Design review of a minibinder against Celerinatantimonas SprT

The target was the SprT protein from Celerinatantimonas, possibly a single domain of it, with this sequence: MHEISAACENYIRMAEKYFKRTFARPAIKVNLRGKAAGQARLDQAELRFNRILYEENRDHFIKQTVGHEVAHWIAYCLWGNVRPHGSQWQQIMQQVFNLPAIRLHTYDVGRVQGQTYPYRCNCRHYQLSTRRHRAILRGRYYLCRDCGAVLVAVEDDNVPRLPDQ

The starting design was a minibinder of 63 residues: NNEDYLIYLAVDVTLADGRVVEISMPDAELFPDDMSDEEFDRIVARYVRSVLENGKPVYLYAD

A model of the two together, with the target as the first chain:
């Protein structure tokens, strides 16, 4: 917590120097669970960080993950409603923080990943998180970017099959 | 992880004239796994409403 909060302050001060204006300080919490290393709750002015992933990856977390989330906050302050990993976020990562604009972390998620559920489309199999599985049970659906098909559940006792619809 | 970016969350919306439109969104960019079903559904509803009413999405969370 203390090291993460200090890093957030340092990144915000870098942005203040670069843009020559002040930025509001979001609340900092270390209570995020699951596979995500960080999360910006933009409308609530809050940044959340994953304690387990921080504890297992301290240096990289401070040098990359914290900057990643602060960049979301700075982009929101400057331009409001923009695509999260678009050119605005990339500019802040690369030009203000001198960090690679990498959307995905490569941390080991073994201790933070919950139960998964098997699904498939026409071209591959997926392991969906409990949240995604429950969303499907409530009437949402997921589309494969590559083949365009709706993801369907793979049942444990089924003969493997890829239905058209 | 990388597989999560290969899928899009989608909903069907029935318009006042009876047409059904599909609205999809980049789930992995918007929704952490620890989000409650209530908060998830709220964010989805706001995204859908913004697309339908304003022609563009609203982004309340970023990972």
């Amino acid at each position: 917590m203390h090291e993460i909060s200090a890093a957030c302050e340092n990144y915000i001060r870098m942005a203040e120097k670069y843009f020559k204006r002040t930025f509001a300080r979001p609340a900092i919490k270390v209570n995020l669970r699951g596979k995500a290393a960080g999360q910006a709750r933009l409308d609530q002015a809050e940044l959340r960080f994953n304690r387990i992933l921080y504890e297992e990856n301290r240096d990289h977390f401070i040098k990359q993950t914290v900057g990643h989330e602060v960049a979301h906050w700075i982009a929101y302050c400057l331009w409001g409603n923009v695509r999260p990993h678009g050119s605005q976020w990339q500019q802040i990562m690369q030009q203000v923080f001198n960090l690679p604009a990498i959307r995905l972390h490569t941390y080991d998620v073994g201790r933070v990943q919950g139960q998964t559920y098997p699904y498939r489309c026409n071209c591959r199999h997926y392991q969906l998180s409990t949240r995604r599985h429950r969303a499907i049970l409530r009437g949402r659906y997921y589309l494969c970017r590559d083949c365009g098909a709706v993801l369907v559940a793979v049942e444990d006792d089924n003969v493997p099959r890829l239905p058209d619809q | 992880n990388n597989e999560d970016y290969l899928i899009y969350l989608a909903v069907d919306v029935t318009l006042a004239d009876g047409r059904v439109v599909e609205i999809s969104m980049p789930d992995a960019e918007l929704f952490p796994d620890d989000m409650s079903d209530e908060e998830f559904d709220r964010i989805v509803a706001r995204y859908v409403r913004s697309v339908l009413e304003n022609g563009k999405p609203v982004y309340l969370y970023a990972d």

No experiment stands behind the structures or binding outcomes described here; all are computed predictions.

The first design made the change L6A in the binder's first helix, where Leu6 had rested against target Arg124 and formed a backbone hydrogen bond with Arg145. The predicted outcome for binding was no change, so the starting design remained the template, the best design so far on which each change was made. Ala6 kept the backbone bond but lost Arg124, suggesting that the side-chain contact was dispensable.

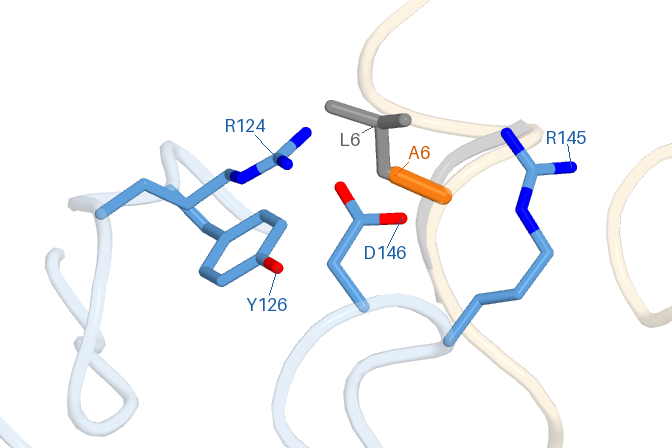
L6A near target Arg124 and Arg145, with the old side chain gray, the new one orange and target residues blue. Dashes in these pictures mark polar contacts in a single prediction; the text goes by what most predictions agree on, which may be fewer bonds.

Y8E changed a first-strand tyrosine that lay against target Arg145 and paired its backbone with Leu143. This design outperformed the template in prediction and replaced it. Glu8 kept both contacts and added a salt bridge to Arg145, the likely source of the gain, although binder Asn2 and Glu29 also made new contacts.

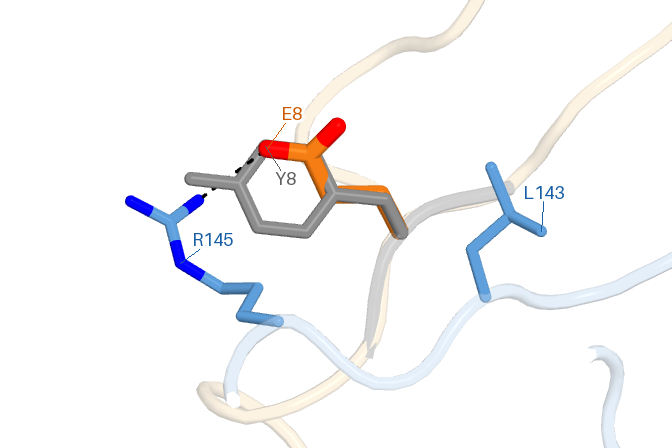
Y8E beside target Leu143 and Arg145.

Y61T shortened a residue in the binder's C-terminal loop that had touched target Gln39 and Arg41 and hydrogen-bonded to Gln44. Here the change raised predicted binding, and it was carried forward. Thr61 only grazed the target, but binder Leu60 gained a backbone hydrogen bond with target Asp43. Removing the ring may have let the loop settle closer.

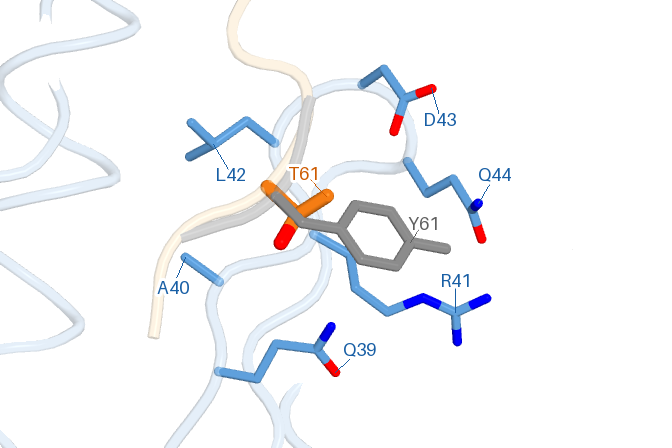
Y61T with target Gln39 through Gln44.

D37Q removed a charge from the second helix, where Asp37 had formed salt bridges with target Arg134 and Arg138. Computed affinity stood far below that of the template. The binder adopted a different pose, with Gln37 bonded to the backbone of target Arg83, so the salt bridges had probably helped fix its orientation.

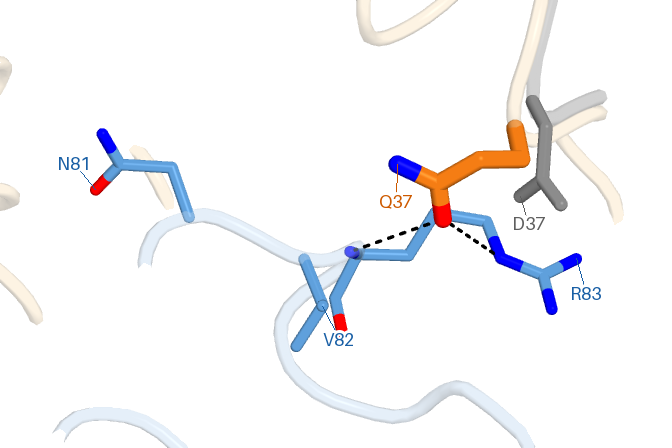
D37Q near target Asn81, Val82 and Arg83, with the old binder laid onto the new pose.

I7E put an acid in the first strand, where Ile7 had nestled against target Tyr126, Tyr142 and Leu151. Placed in the template, it shifted predicted binding very unfavorably. Glu7 lost Leu151 and paired with target Arg132, while binder Asp4 lost its bridges to target Lys35 and Arg132. The acid likely suited this hydrophobic patch poorly and competed with Asp4.

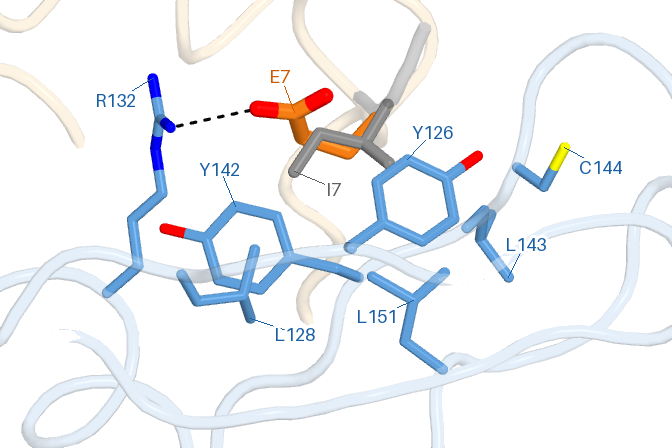
I7E among target Tyr126, Arg132, Tyr142 and Leu151.

Y59F removed the hydroxyl from a C-terminal loop tyrosine that lay along target Val82, Arg83 and Pro84, its backbone bonded to Asn81. Afterward the binder was expected to bind as before, and the template kept tyrosine. Phe59 preserved all these contacts, suggesting that the hydroxyl added little.

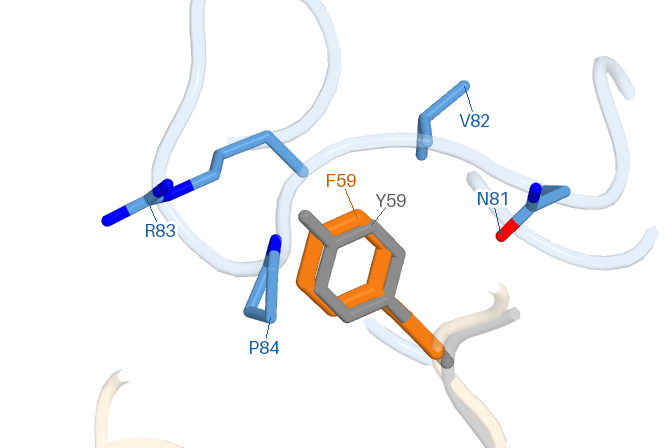
Y59F alongside target Asn81 through Pro84.

The change E22A was made in the second strand, where Glu22 had touched and hydrogen-bonded to target Tyr141. The modelled outcome was unchanged binding, and the template stayed. Ala22 scarcely reached Tyr141, while binder Glu29 gained a bridge to target Arg83. The lost bond was apparently minor or compensated.

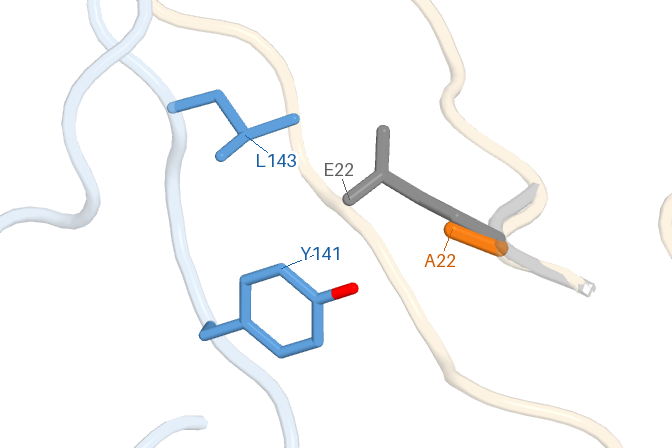
E22A near target Tyr141 and Leu143.

D33E lengthened an acid in the binder's central loop that had hydrogen-bonded to target Ser129 and bridged to Arg131 and Arg132. In prediction it matched the template and was not kept. Glu33 still touched Ser129 but traded the arginines for target Lys35, a charge pairing that plausibly made up the loss.

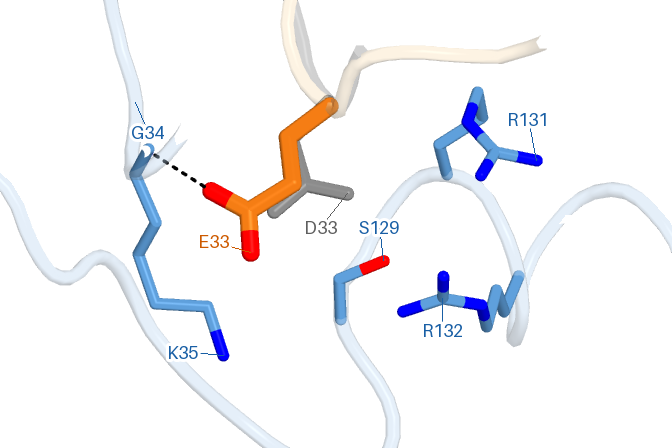
D33E among target Lys35, Ser129, Arg131 and Arg132.

Y59K put a flexible, positive side chain in place of the ring lying on target Val82, Arg83 and Pro84. Here the change lowered predicted binding sharply. Lys59 held no stable contact, and binder Tyr5 and Glu29 lost target Arg103 and His85, respectively. Since phenylalanine had been tolerated, the missing ring was a likely cause, perhaps along with repulsion from Arg83.

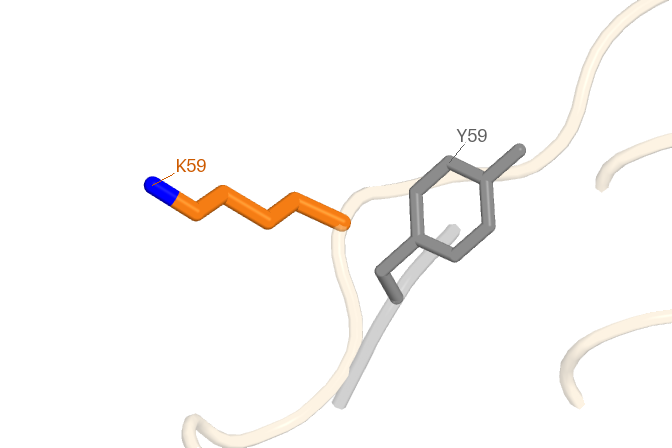
Y59K with the old binder laid onto the new pose and no target residue near enough to draw.

D12N and P32T came together. Binder Asp12 had hydrogen-bonded to target Tyr141, while binder Pro32 had touched target Leu32 and Gln39 and bonded through its backbone to Arg131. Predicted affinity stood level with the template's, and neither change was kept. Both new residues preserved those contacts, which may explain the tie, although binder Phe31 and Asp33 lost bonds to target Arg131.

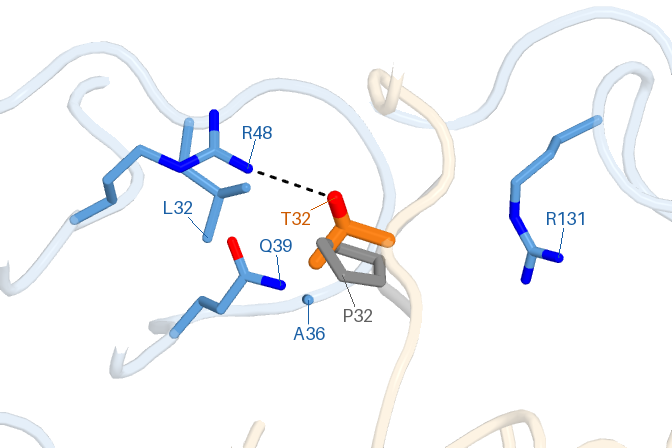
P32T near target Leu32, Gln39 and Arg131.

E3K reversed a first-helix charge that had only brushed target His125 and Tyr126. In the template it left modelled binding where it was, and it was set aside. Lys3 bonded to the His125 backbone and leaned on Tyr126, contacts that seemed to add little.

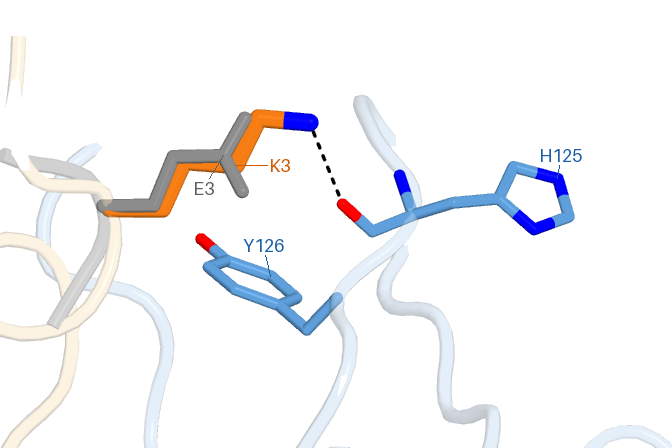
E3K beside target His125 and Tyr126.

D27E extended a central-loop acid that had bridged to target Arg131 and Arg132 and hydrogen-bonded to Tyr142. Afterward the binder was predicted to bind more loosely. Glu27 retained every partner, so the contacts did not explain the decline; the longer chain may have fitted with some strain.

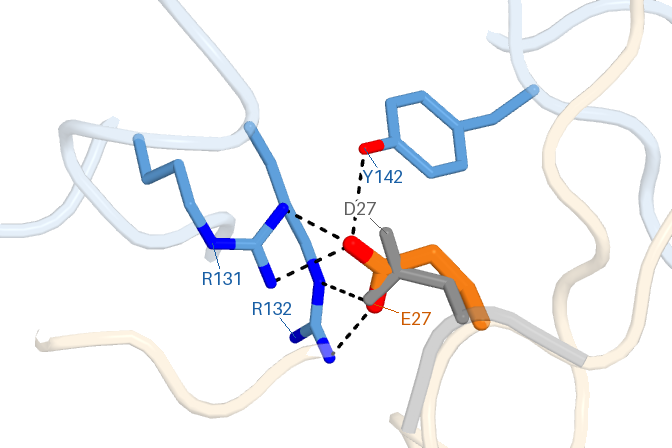
D27E with target Arg131, Arg132 and Tyr142.

The change D33S put a small, neutral residue where binder Asp33 had engaged target Ser129, Arg131 and Arg132. The computed outcome was a large decline in binding. The binder could no longer be placed reliably, leaving no new contacts to interpret. Given the tolerance for glutamate, negative charge probably mattered more here than the exact partner.

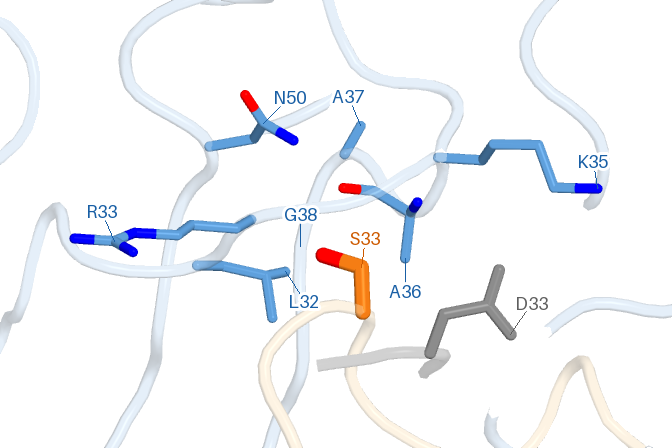
D33S laid onto the earlier design's pose, near target Leu32, Arg33 and Lys35.

P26Q replaced a central-loop proline that only skimmed target Arg145. The design equalled the template in predicted binding and was not adopted. Gln26 was just as peripheral, the likely reason. Elsewhere binder Glu29 reached target Pro84, and binder Leu60 lost its backbone bond to target Asp43, which cautioned against crediting that bond alone for the effect of Y61T.

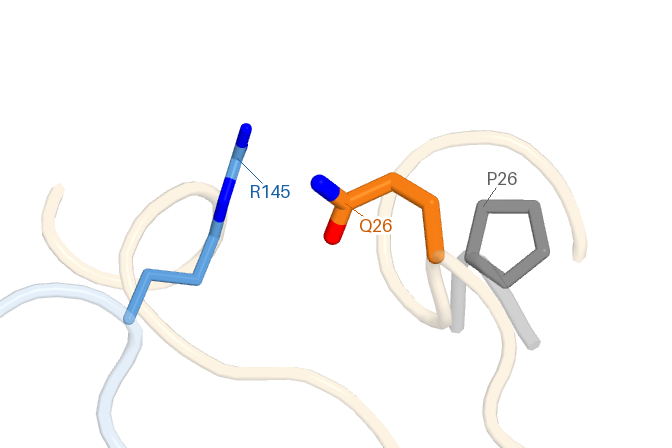
P26Q near target Arg145.

E39N shortened and neutralized a second-helix residue that had bridged to target Arg41 and hydrogen-bonded to Gln44. Here the change greatly lowered modelled binding. Asn39 found no lasting partner, and binder Tyr5, Pro32 and Asp33 also lost contacts, suggesting that the glutamate had steadied the wider interface.

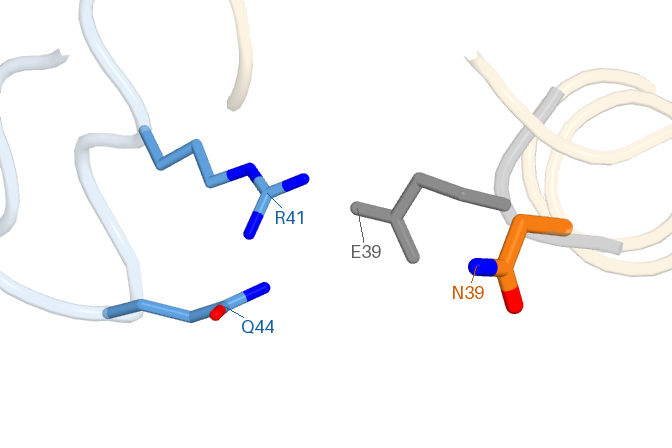
E39N with target Arg41 and Gln44.

D4E lengthened the first-helix acid paired with target Lys35 and Arg132. Expected affinity stood even with that of the template, which was retained. Glu4 kept both salt bridges, so this position appeared to accept either length.

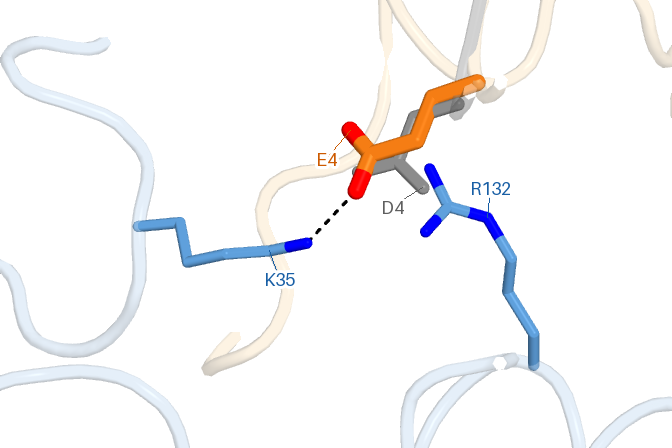
D4E with target Lys35 and Arg132.

F40E and D63T were made together. Phe40, in the second helix, had lain against target Arg131 and Ala135, and the binder's terminal Asp63 had bonded through its backbone to target His68, His72 and His85. The pair shifted predicted binding favorably, and this design became the template. Glu40 bridged to target Arg131, Arg138 and Arg140, binder Val44 reached Arg140, and Thr63 kept only the His68 bond. An acid among these arginines was a plausible cause, but neither change was tested alone.

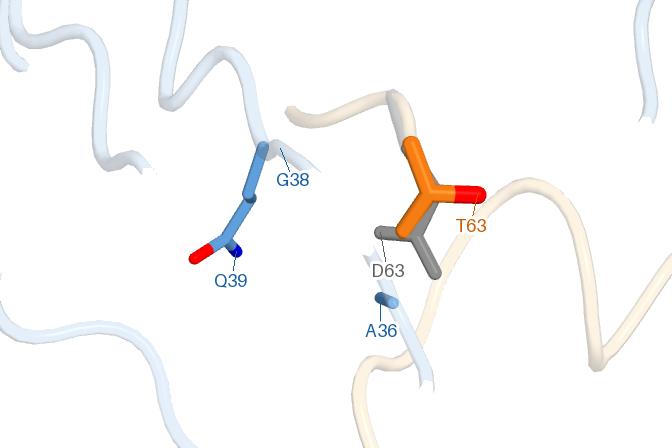
D63T near target Ala36, Gly38 and Gln39.

E29H replaced a central-loop acid that had bridged to target Arg103 and hydrogen-bonded to His85. The binder was then expected to bind much as before, and the change was not kept. His29 lost the salt bridge but retained the hydrogen bond and lay against target Pro84, His85 and Arg103, which may have compensated.

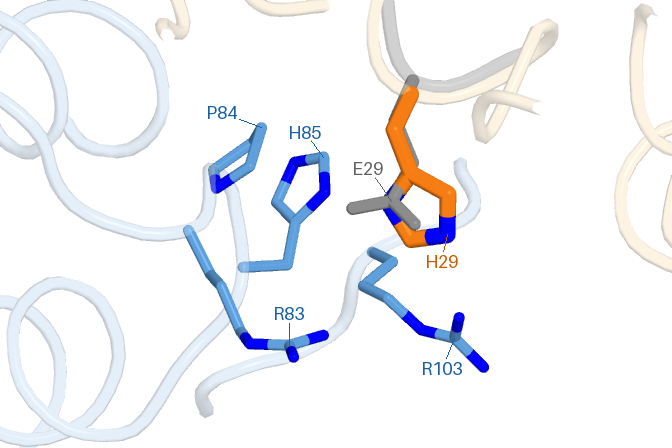
E29H among target Arg83, Pro84, His85 and Arg103.

The best design overall carried Y8E, F40E, Y61T and D63T, and was predicted to bind far better than the start, with a confidently modelled interface. Its sequence was: NNEDYLIELAVDVTLADGRVVEISMPDAELFPDDMSDEEEDRIVARYVRSVLENGKPVYLTAT

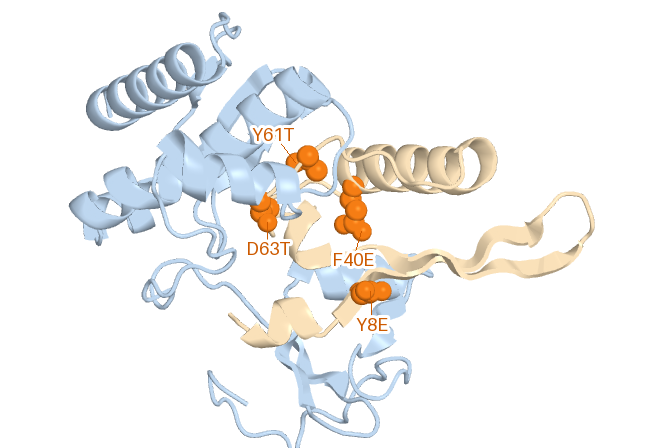
The final complex, with the target pale blue, the binder pale orange and side chains that differ from the start as orange spheres.

The predictions favored a binder that met this target's arginines with acids: Glu8 for target Arg145, Asp37 for Arg134 and Arg138, and Glu39 for Arg41. Binder positions 4 and 33 accepted either acid, whereas position 27 preferred aspartate. Glu40 also joined an arginine cluster, but was supported only together with Thr63.

They also favored hydrophobic Ile7 against target Tyr126, Tyr142 and Leu151, an aromatic ring at binder position 59, and the smaller threonine over tyrosine at 61. Backbone hydrogen bonds from binder positions 6, 8, 10, 60 and 62 ran along the modelled interface, while positions 3, 6, 12, 22, 26, 29 and 32 tolerated the side chains tried. The changes to avoid, by these predictions, were neutralizing binder positions 33, 37 or 39, lengthening Asp27, and putting an acid at 7 or a lysine at 59.